# Minibinder mutations at an ankyrin repeat protein interface

The target is a putative ankyrin repeat protein from Thoracicalcarea.

Target sequence: MPVLEEAITNIRSAIEAGRTDILRALIEACEECEQADTEHVTKRRVLSGLWTADGTLLHLATRLGRPDVVRALLYAGADPGLQNADGDTPVHLSASDTMRSVYTDELFKATAQSNEGRVCQLLAAGLAVNTWDSPLSRNTPLHWAANFASRDMVSCLTVSLAPHSCRAE

Starting binder: SMSYDDMIAKLESILEELVNSKGKNKKKIAKKAKKFIKKLKKNDPKNKKKDKDLKILLKAIEFLIKLLLKKAKKN

Predicted complex (target, then binder):
Amino acid sequence: MPVLEEAITNIRSAIEAGRTDILRALIEACEECEQADTEHVTKRRVLSGLWTADGTLLHLATRLGRPDVVRALLYAGADPGLQNADGDTPVHLSASDTMRSVYTDELFKATAQSNEGRVCQLLAAGLAVNTWDSPLSRNTPLHWAANFASRDMVSCLTVSLAPHSCRAE
Amino acid sequence: SMSYDDMIAKLESILEELVNSKGKNKKKIAKKAKKFIKKLKKNDPKNKKKDKDLKILLKAIEFLIKLLLKKAKKN
Repeated sequence: MPVLEEAITNIRSAIEAGRTDILRALIEACEECEQADTEHVTKRRVLSGLWTADGTLLHLATRLGRPDVVRALLYAGADPGLQNADGDTPVHLSASDTMRSVYTDELFKATAQSNEGRVCQLLAAGLAVNTWDSPLSRNTPLHWAANFASRDMVSCLTVSLAPHSCRAE
Repeated sequence: SMSYDDMIAKLESILEELVNSKGKNKKKIAKKAKKFIKKLKKNDPKNKKKDKDLKILLKAIEFLIKLLLKKAKKN
């Protein structure tokens, strides 16, 4: 456990300092340990644990208002749908439109990639299935799916958008 | 003799080399970096107001070196 605690300490310091270069290097090292199955340090354990007072590392980065760090954690595969002890997701801790746009960008990217599991994580995090990509273009995830994604993704989003009151006559 | 900015730049270069290298070359870089950091610690400058950024970078690189060189000692 000392190696895991040392990894988390260094990663938290990198996040607090806004050093995405250090953060990327430390996460890569955790992946290498995972492949060698030594020291019991894995990327999944690092990204999923409640290592901070705010929750996961993603909760910490979001509360600190560090959009570049949040993007780096999301790129590494951090799950934005995980709840802290208070029941909040990292999205719930977003204090600015800039920070919230980081998460909506991830939702649109996952939609365009037909990554249904990632879309599920982001909807569970609290993003609306009919959110806009920007105030100017006002495209929804369904619009992006129709233009860039698979038929399965369009079907998935269509089911999520169907209002019960409209269908239930 | 090395300025604070030069130390930071060198450590950042080491970090980038460790990230971008593979296998045996990565371990060679780690050994070289370990010697450099050991010399830095012996010559610790009295530039205390910048210690925080330097400490974060040093601790991260030392941890990376520890992991890389520990794997080289297989039973």

Every structure and every effect on binding described here is a computational prediction, not a measurement.

## The helical face around target L26

If V19T+L57K+L64V is introduced into the starting binder, binding is predicted to weaken greatly. Binder L57 rests against target I22, whereas K57 puts a positive charge near target R19, which suggests repulsion. Salt bridges to target R19 and E32 also disappear.

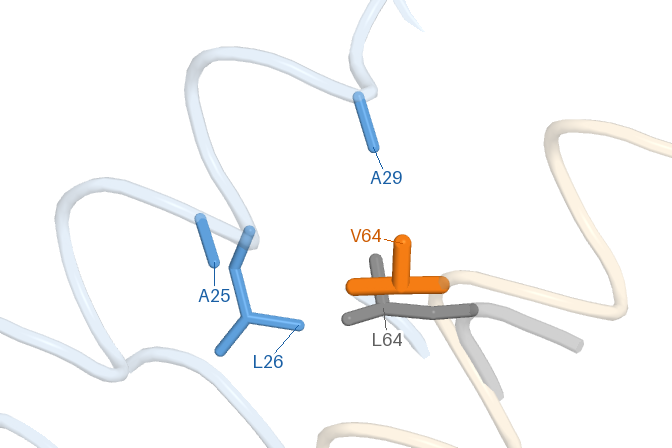
L64V beside target A25, L26 and A29, with the old side chain gray, the new one orange and target residues blue. Each close-up shows one of several predicted models, with close polar atoms joined by dashes; the text goes by what most predictions agree on, which may be fewer bonds.

The predicted outcome for L15M+L57I+F63N, against the starting design, still the current lead, is a large loss. Binder F63 covers target V3, E6, A7 and L26, a mostly nonpolar patch that probably suits asparagine poorly. No reliable bound arrangement emerges.

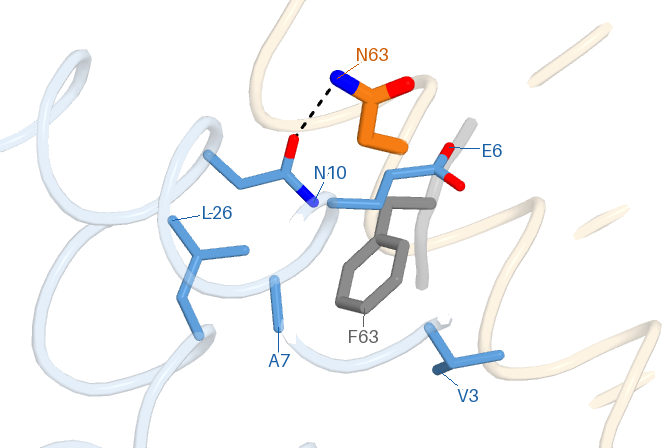
F63N with target V3, E6, A7, N10 and L26.

Modelled binding under E16H+K26R+L64H is severely impaired. Binder position 16 makes no lasting contact, and R26 keeps the bridge to target E32. Suspicion therefore falls on the more polar H64, which trades leucine's contacts with target A25 and L26 for target A29.

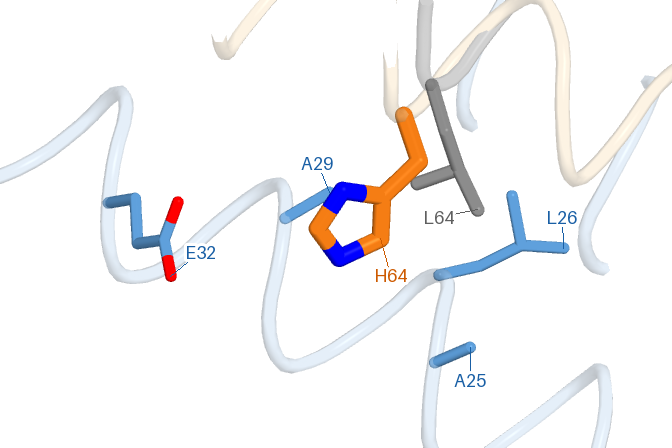
L64H with target A25, L26, A29 and E32.

For E12D+F63H+K71R, the computed verdict is strongly unfavorable. Binder D12 still pairs with target R19, but H63 loses target V3, and R71 shifts a hydrogen bond from the backbone of target E32 to that of A29. Binder L67 also leaves target C33, so reduced nonpolar contact may contribute.

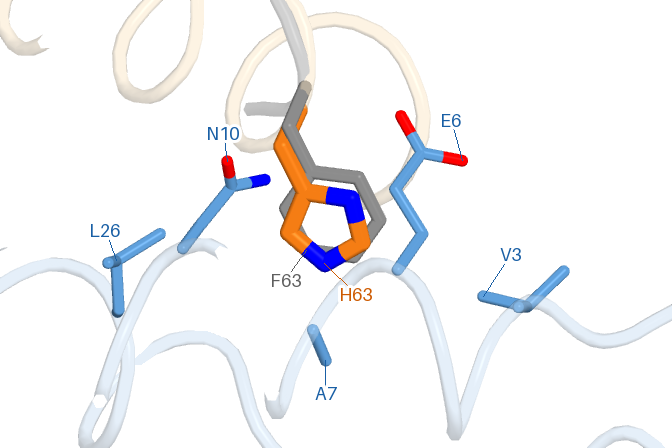
F63H with target V3, E6, A7, N10 and L26.

If L57F+F63R+K71R is introduced, binding is expected to weaken sharply, and the binder cannot be placed with confidence. Burying a charged arginine where binder F63 meets target V3 and L26 is a plausible cost.

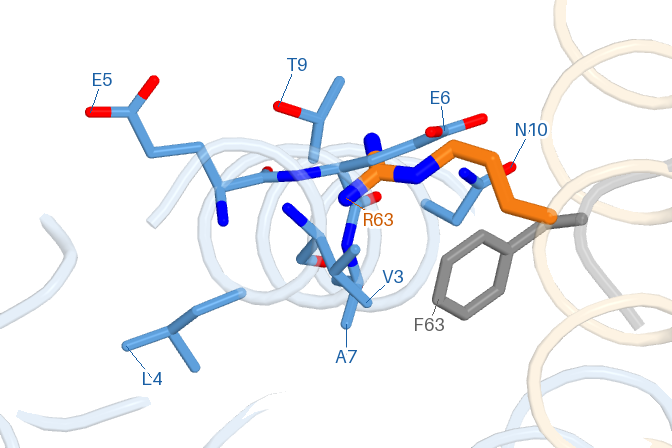
F63R laid onto the earlier design's pose, near target V3, E6, A7 and N10.

The predicted outcome for K59G+F63L+K71V is a gain, and this mutant becomes the current lead. Binder L63 stays on target E6, A7 and L26, exchanging V3 for N10. Binder V71 replaces a backbone hydrogen bond with packing against target E32, C33 and A36, while position 59 only grazes target N10 either way. Helix 1 loses some contact, but binder A60 and L67 reach target I22 and A29, respectively. Helix 3 seems to sit more snugly, though no single mutation can take the credit.

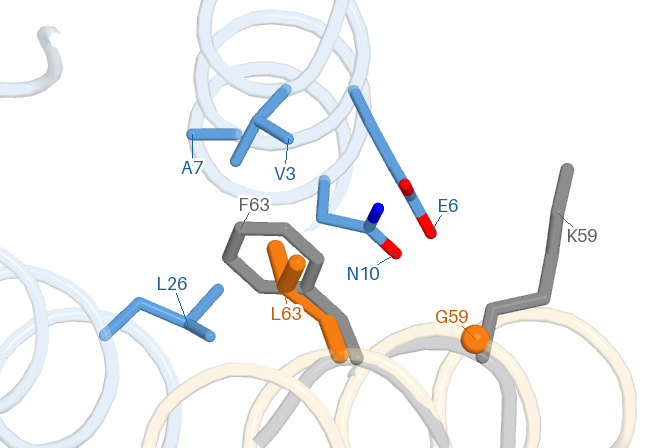
F63L and K59G with target V3, E6, A7, N10 and L26.

## The charged rim and the core beside it

Predicted binding under E12M+G59R+K74R is greatly impaired. Binder M12 cannot keep the salt bridge to target R19, and R74 loses lysine's hydrogen bonds to the backbone of target A36 and D37. New links from binder R59 to target S13 and binder D53 to target R19 apparently do not compensate.

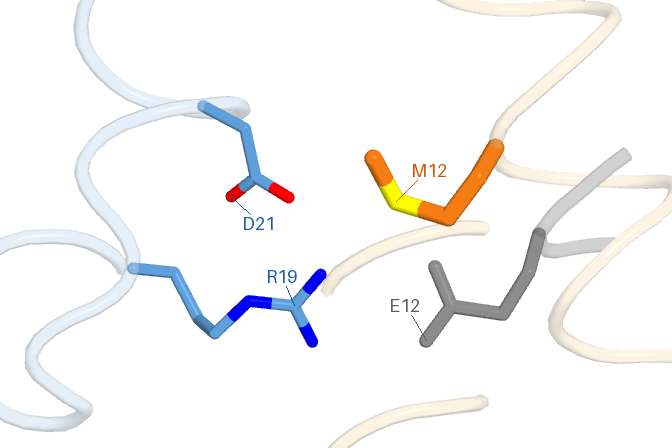
E12M with target R19 and D21.

For L15E+K26V+V71D, the modelled verdict is strongly unfavorable, with no dependable complex. Acids replace the binder's nonpolar contacts with target I22 and C33, and the lysine paired with target E32 is gone. Binder D71 might also repel that glutamate.

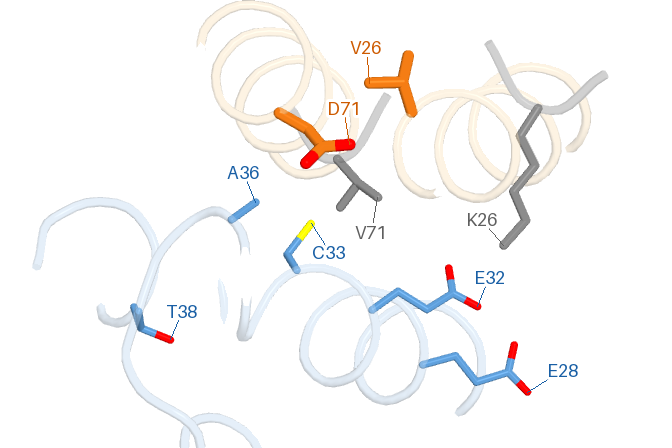
V71D and K26V with target E28, E32, C33, A36 and T38.

If K26F+L63F+L64F is introduced, binding is predicted to weaken. Binder F26 gives up the bridge to target E32, and neither F63 nor F64 keeps leucine's contact with target L26. Binder A60 also loses target N10 and I22, so the adjacent rings may be holding helix 3 away.

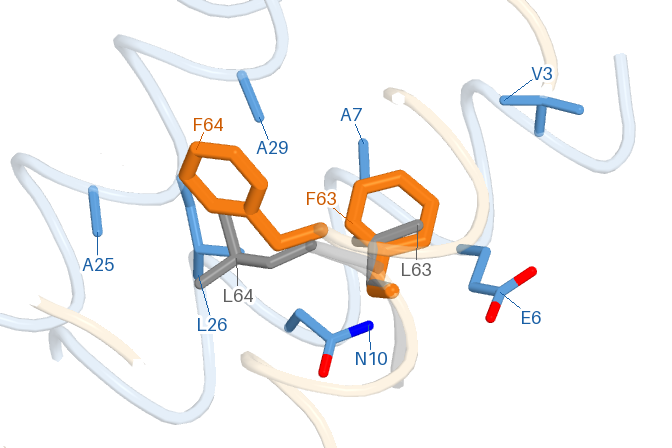
L63F and L64F with target V3, E6, A7, N10, A25, L26 and A29.

The computed outcome for L15A+L67F+K74L is a large loss, leaving the binder's placement uncertain. Alanine may be too short to reach target I22, and leucine's side chain cannot donate the hydrogen bonds that binder K74 makes to the target backbone.

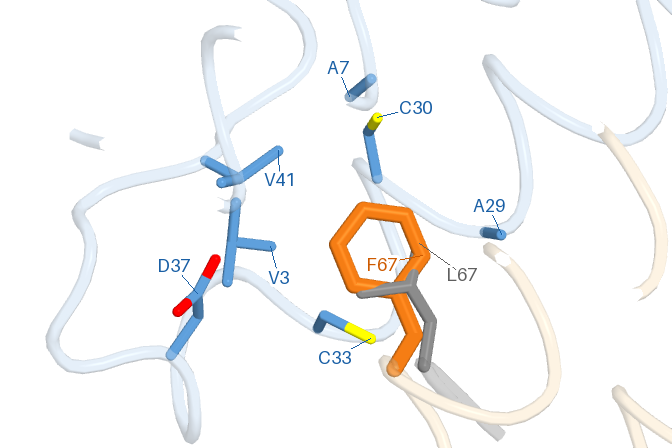
L67F among target V3, A29, C30, C33 and V41.

Modelled binding under L15Y+L64Y+K74Y is severely impaired. Tyrosines bring bulk and hydroxyl groups where the binder's leucines meet target I22, A25 and L26, and binder K74 is again removed. Crowding is possible, but there is no trustworthy structure to confirm it.

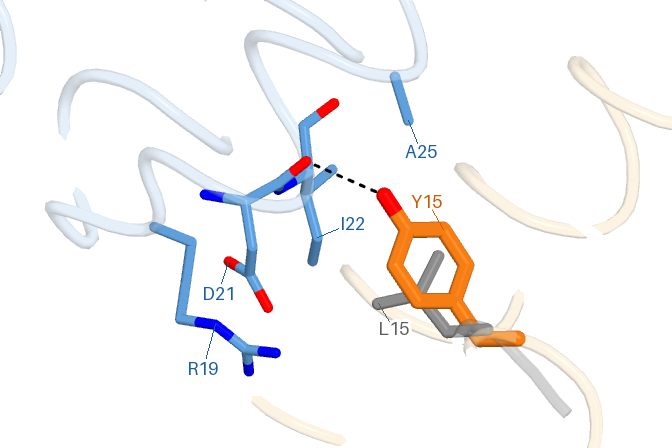
L15Y with target R19, D21, I22 and A25.

For E12D+L15M+L68Y, the predicted verdict is neutral, and the current lead stays. Binder D12 retains the bridge to target R19, M15 retains target I22, and Y68 merely brushes target A29 and E32. Preserving charge and nonpolar character seems sufficient here, which suggests that E12D and L15M are not the main trouble in their earlier mutants.

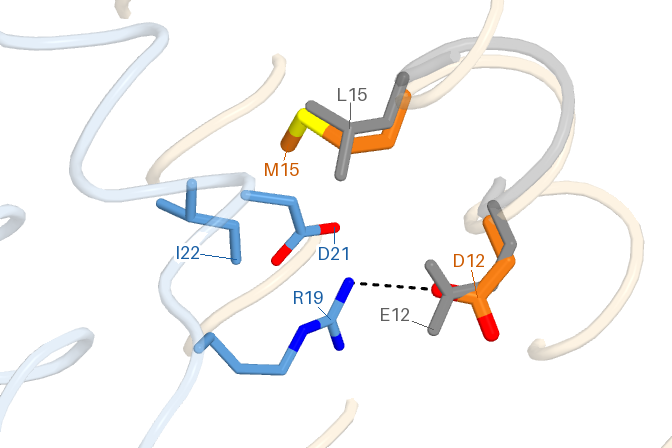
L15M and E12D with target R19, D21 and I22.

## Binder helix 3 and the region from target C33 to E39

If K26H+G59L+K70N is introduced, binding is expected to weaken greatly, and no convincing complex forms in the model. The mutant removes the lysines paired with target E32 and E39, probably costing charge attraction. It also adds bulk at binder position 59, near target N10.

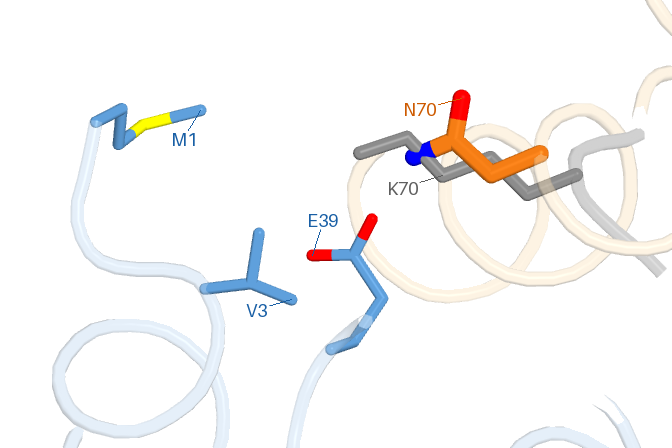
K70N with target M1, V3 and E39.

The predicted outcome for L15F+K34E+L67M is a gain, and all three mutations are carried forward into the current lead. Where binder L15 meets only target I22, F15 spreads across D21, I22 and A25. Binder M67 keeps target A29 and C33 and adds V3 and C30, plausibly because its long, flexible chain reaches between the target's helices. Binder position 34 makes no lasting contact, so broader packing is the likelier explanation, although the contributions are not separated.

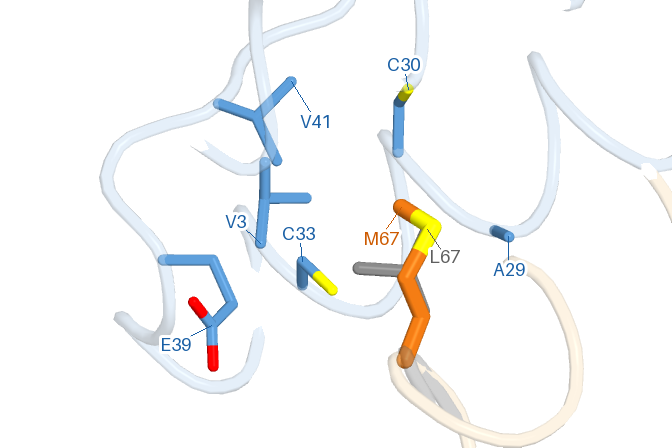
L67M among target V3, A29, C30, C33, E39 and V41.

Computed binding under K55Q+I56V+I61V is preserved, and the mutations are not kept. Binder positions 55 and 61 have no persistent target partner before or after. Binder V56 keeps target S13 and adds A17, a reminder that an extra contact need not improve a design.

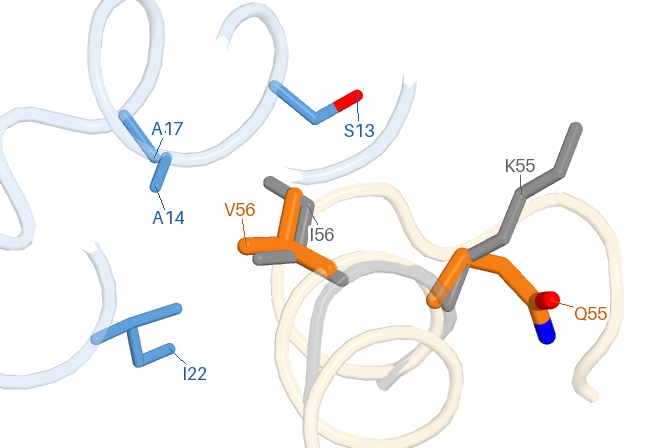
I56V and K55Q with target S13, A14, A17 and I22.

For V19S+L63I+M67F, the modelled verdict is unfavorable. Binder position 19 skims target A25 either way, while I63 loses target A7. Binder F67 keeps methionine's partners and adds target V41. Isoleucine's branching or the rigid ring may fit less comfortably, but the contacts alone do not settle it.

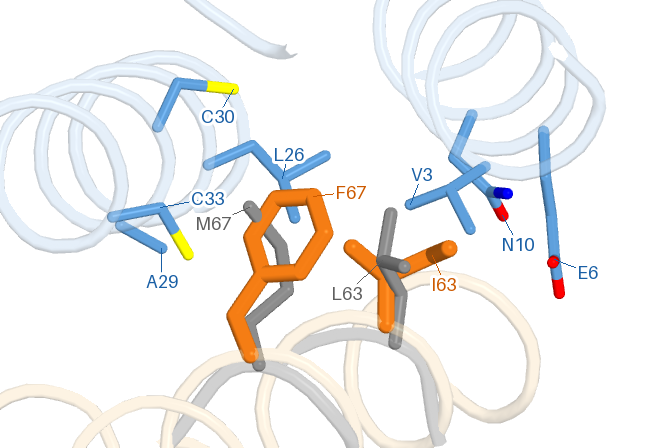
M67F and L63I with target V3, E6, N10, L26, A29, C30 and C33.

If K26E+M67L+K70L is introduced, binding is predicted to weaken sharply, with no well-defined docking. Leucine at binder position 67 is present in earlier leads, so the charge changes are the stronger suspects. Binder E26 would face the like-charged target E32, and L70 cannot form a salt bridge with target E39.

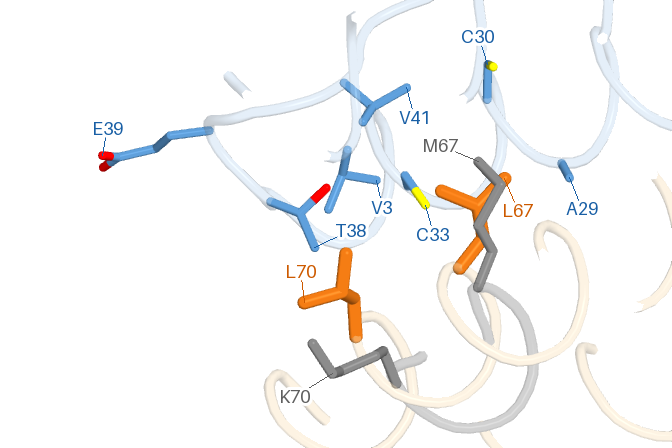
M67L and K70L with target V3, A29, C30, C33, T38, E39 and V41.

The computed outcome for E12W+G59Q+M67V is a large loss, and the bound geometry is again unresolved. Tryptophan removes the acid paired with target R19, glutamine adds bulk near target N10, and valine is probably too short to span target V3, C30 and C33 as methionine does.

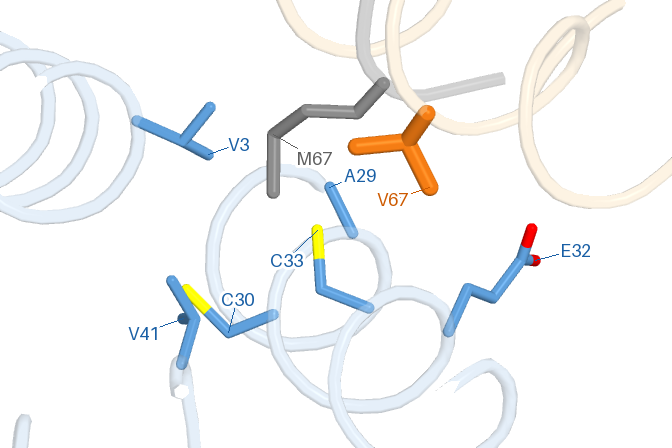
M67V with target V3, A29, C30, E32, C33 and V41.

## The whole interface

The best design by prediction carries L15F+K34E+K59G+F63L+L67M+K71V.

Final binder: SMSYDDMIAKLESIFEELVNSKGKNKKKIAKKAEKFIKKLKKNDPKNKKKDKDLKILLGAIELLIKMLLKVAKKN

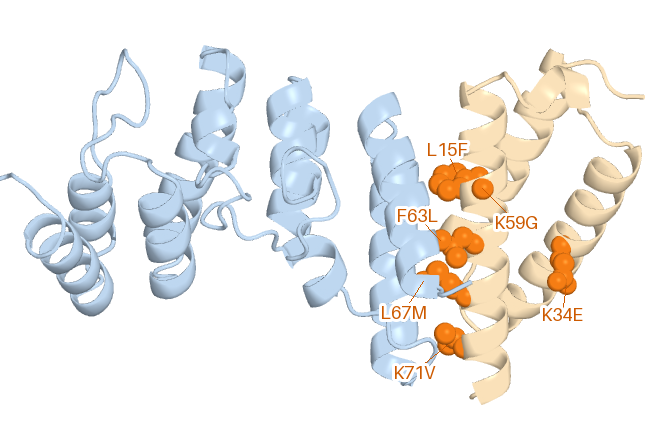
The final complex, with the target pale blue, the binder pale orange and side chains that differ from the start as orange spheres.

The predictions favor a nonpolar stripe along binder helix 3: L63 and L64 around target L26, flexible M67 against target V3, A29, C30 and C33, and V71 against target C33 and A36. Binder F15 and A60 cover target I22, with A60 also making a backbone hydrogen bond to target N10. Every mutant replacing binder G59 fares much worse, though always alongside other mutations.

Around this core, the predictions favor complementary charges: an acid at binder position 12 for target R19, and K26 and K70 for target E32 and E39. Binder K66, never varied, pairs with target E6, and binder K74 holds the backbone of target A36 and D37.

Since mutations are only tested in groups, the cautions are inferences. The predictions argue against polar or charged residues at binder position 63, replacing L64, an alanine, acid or tyrosine at position 15, a ring or valine at position 67, and removing the rim's salt bridges.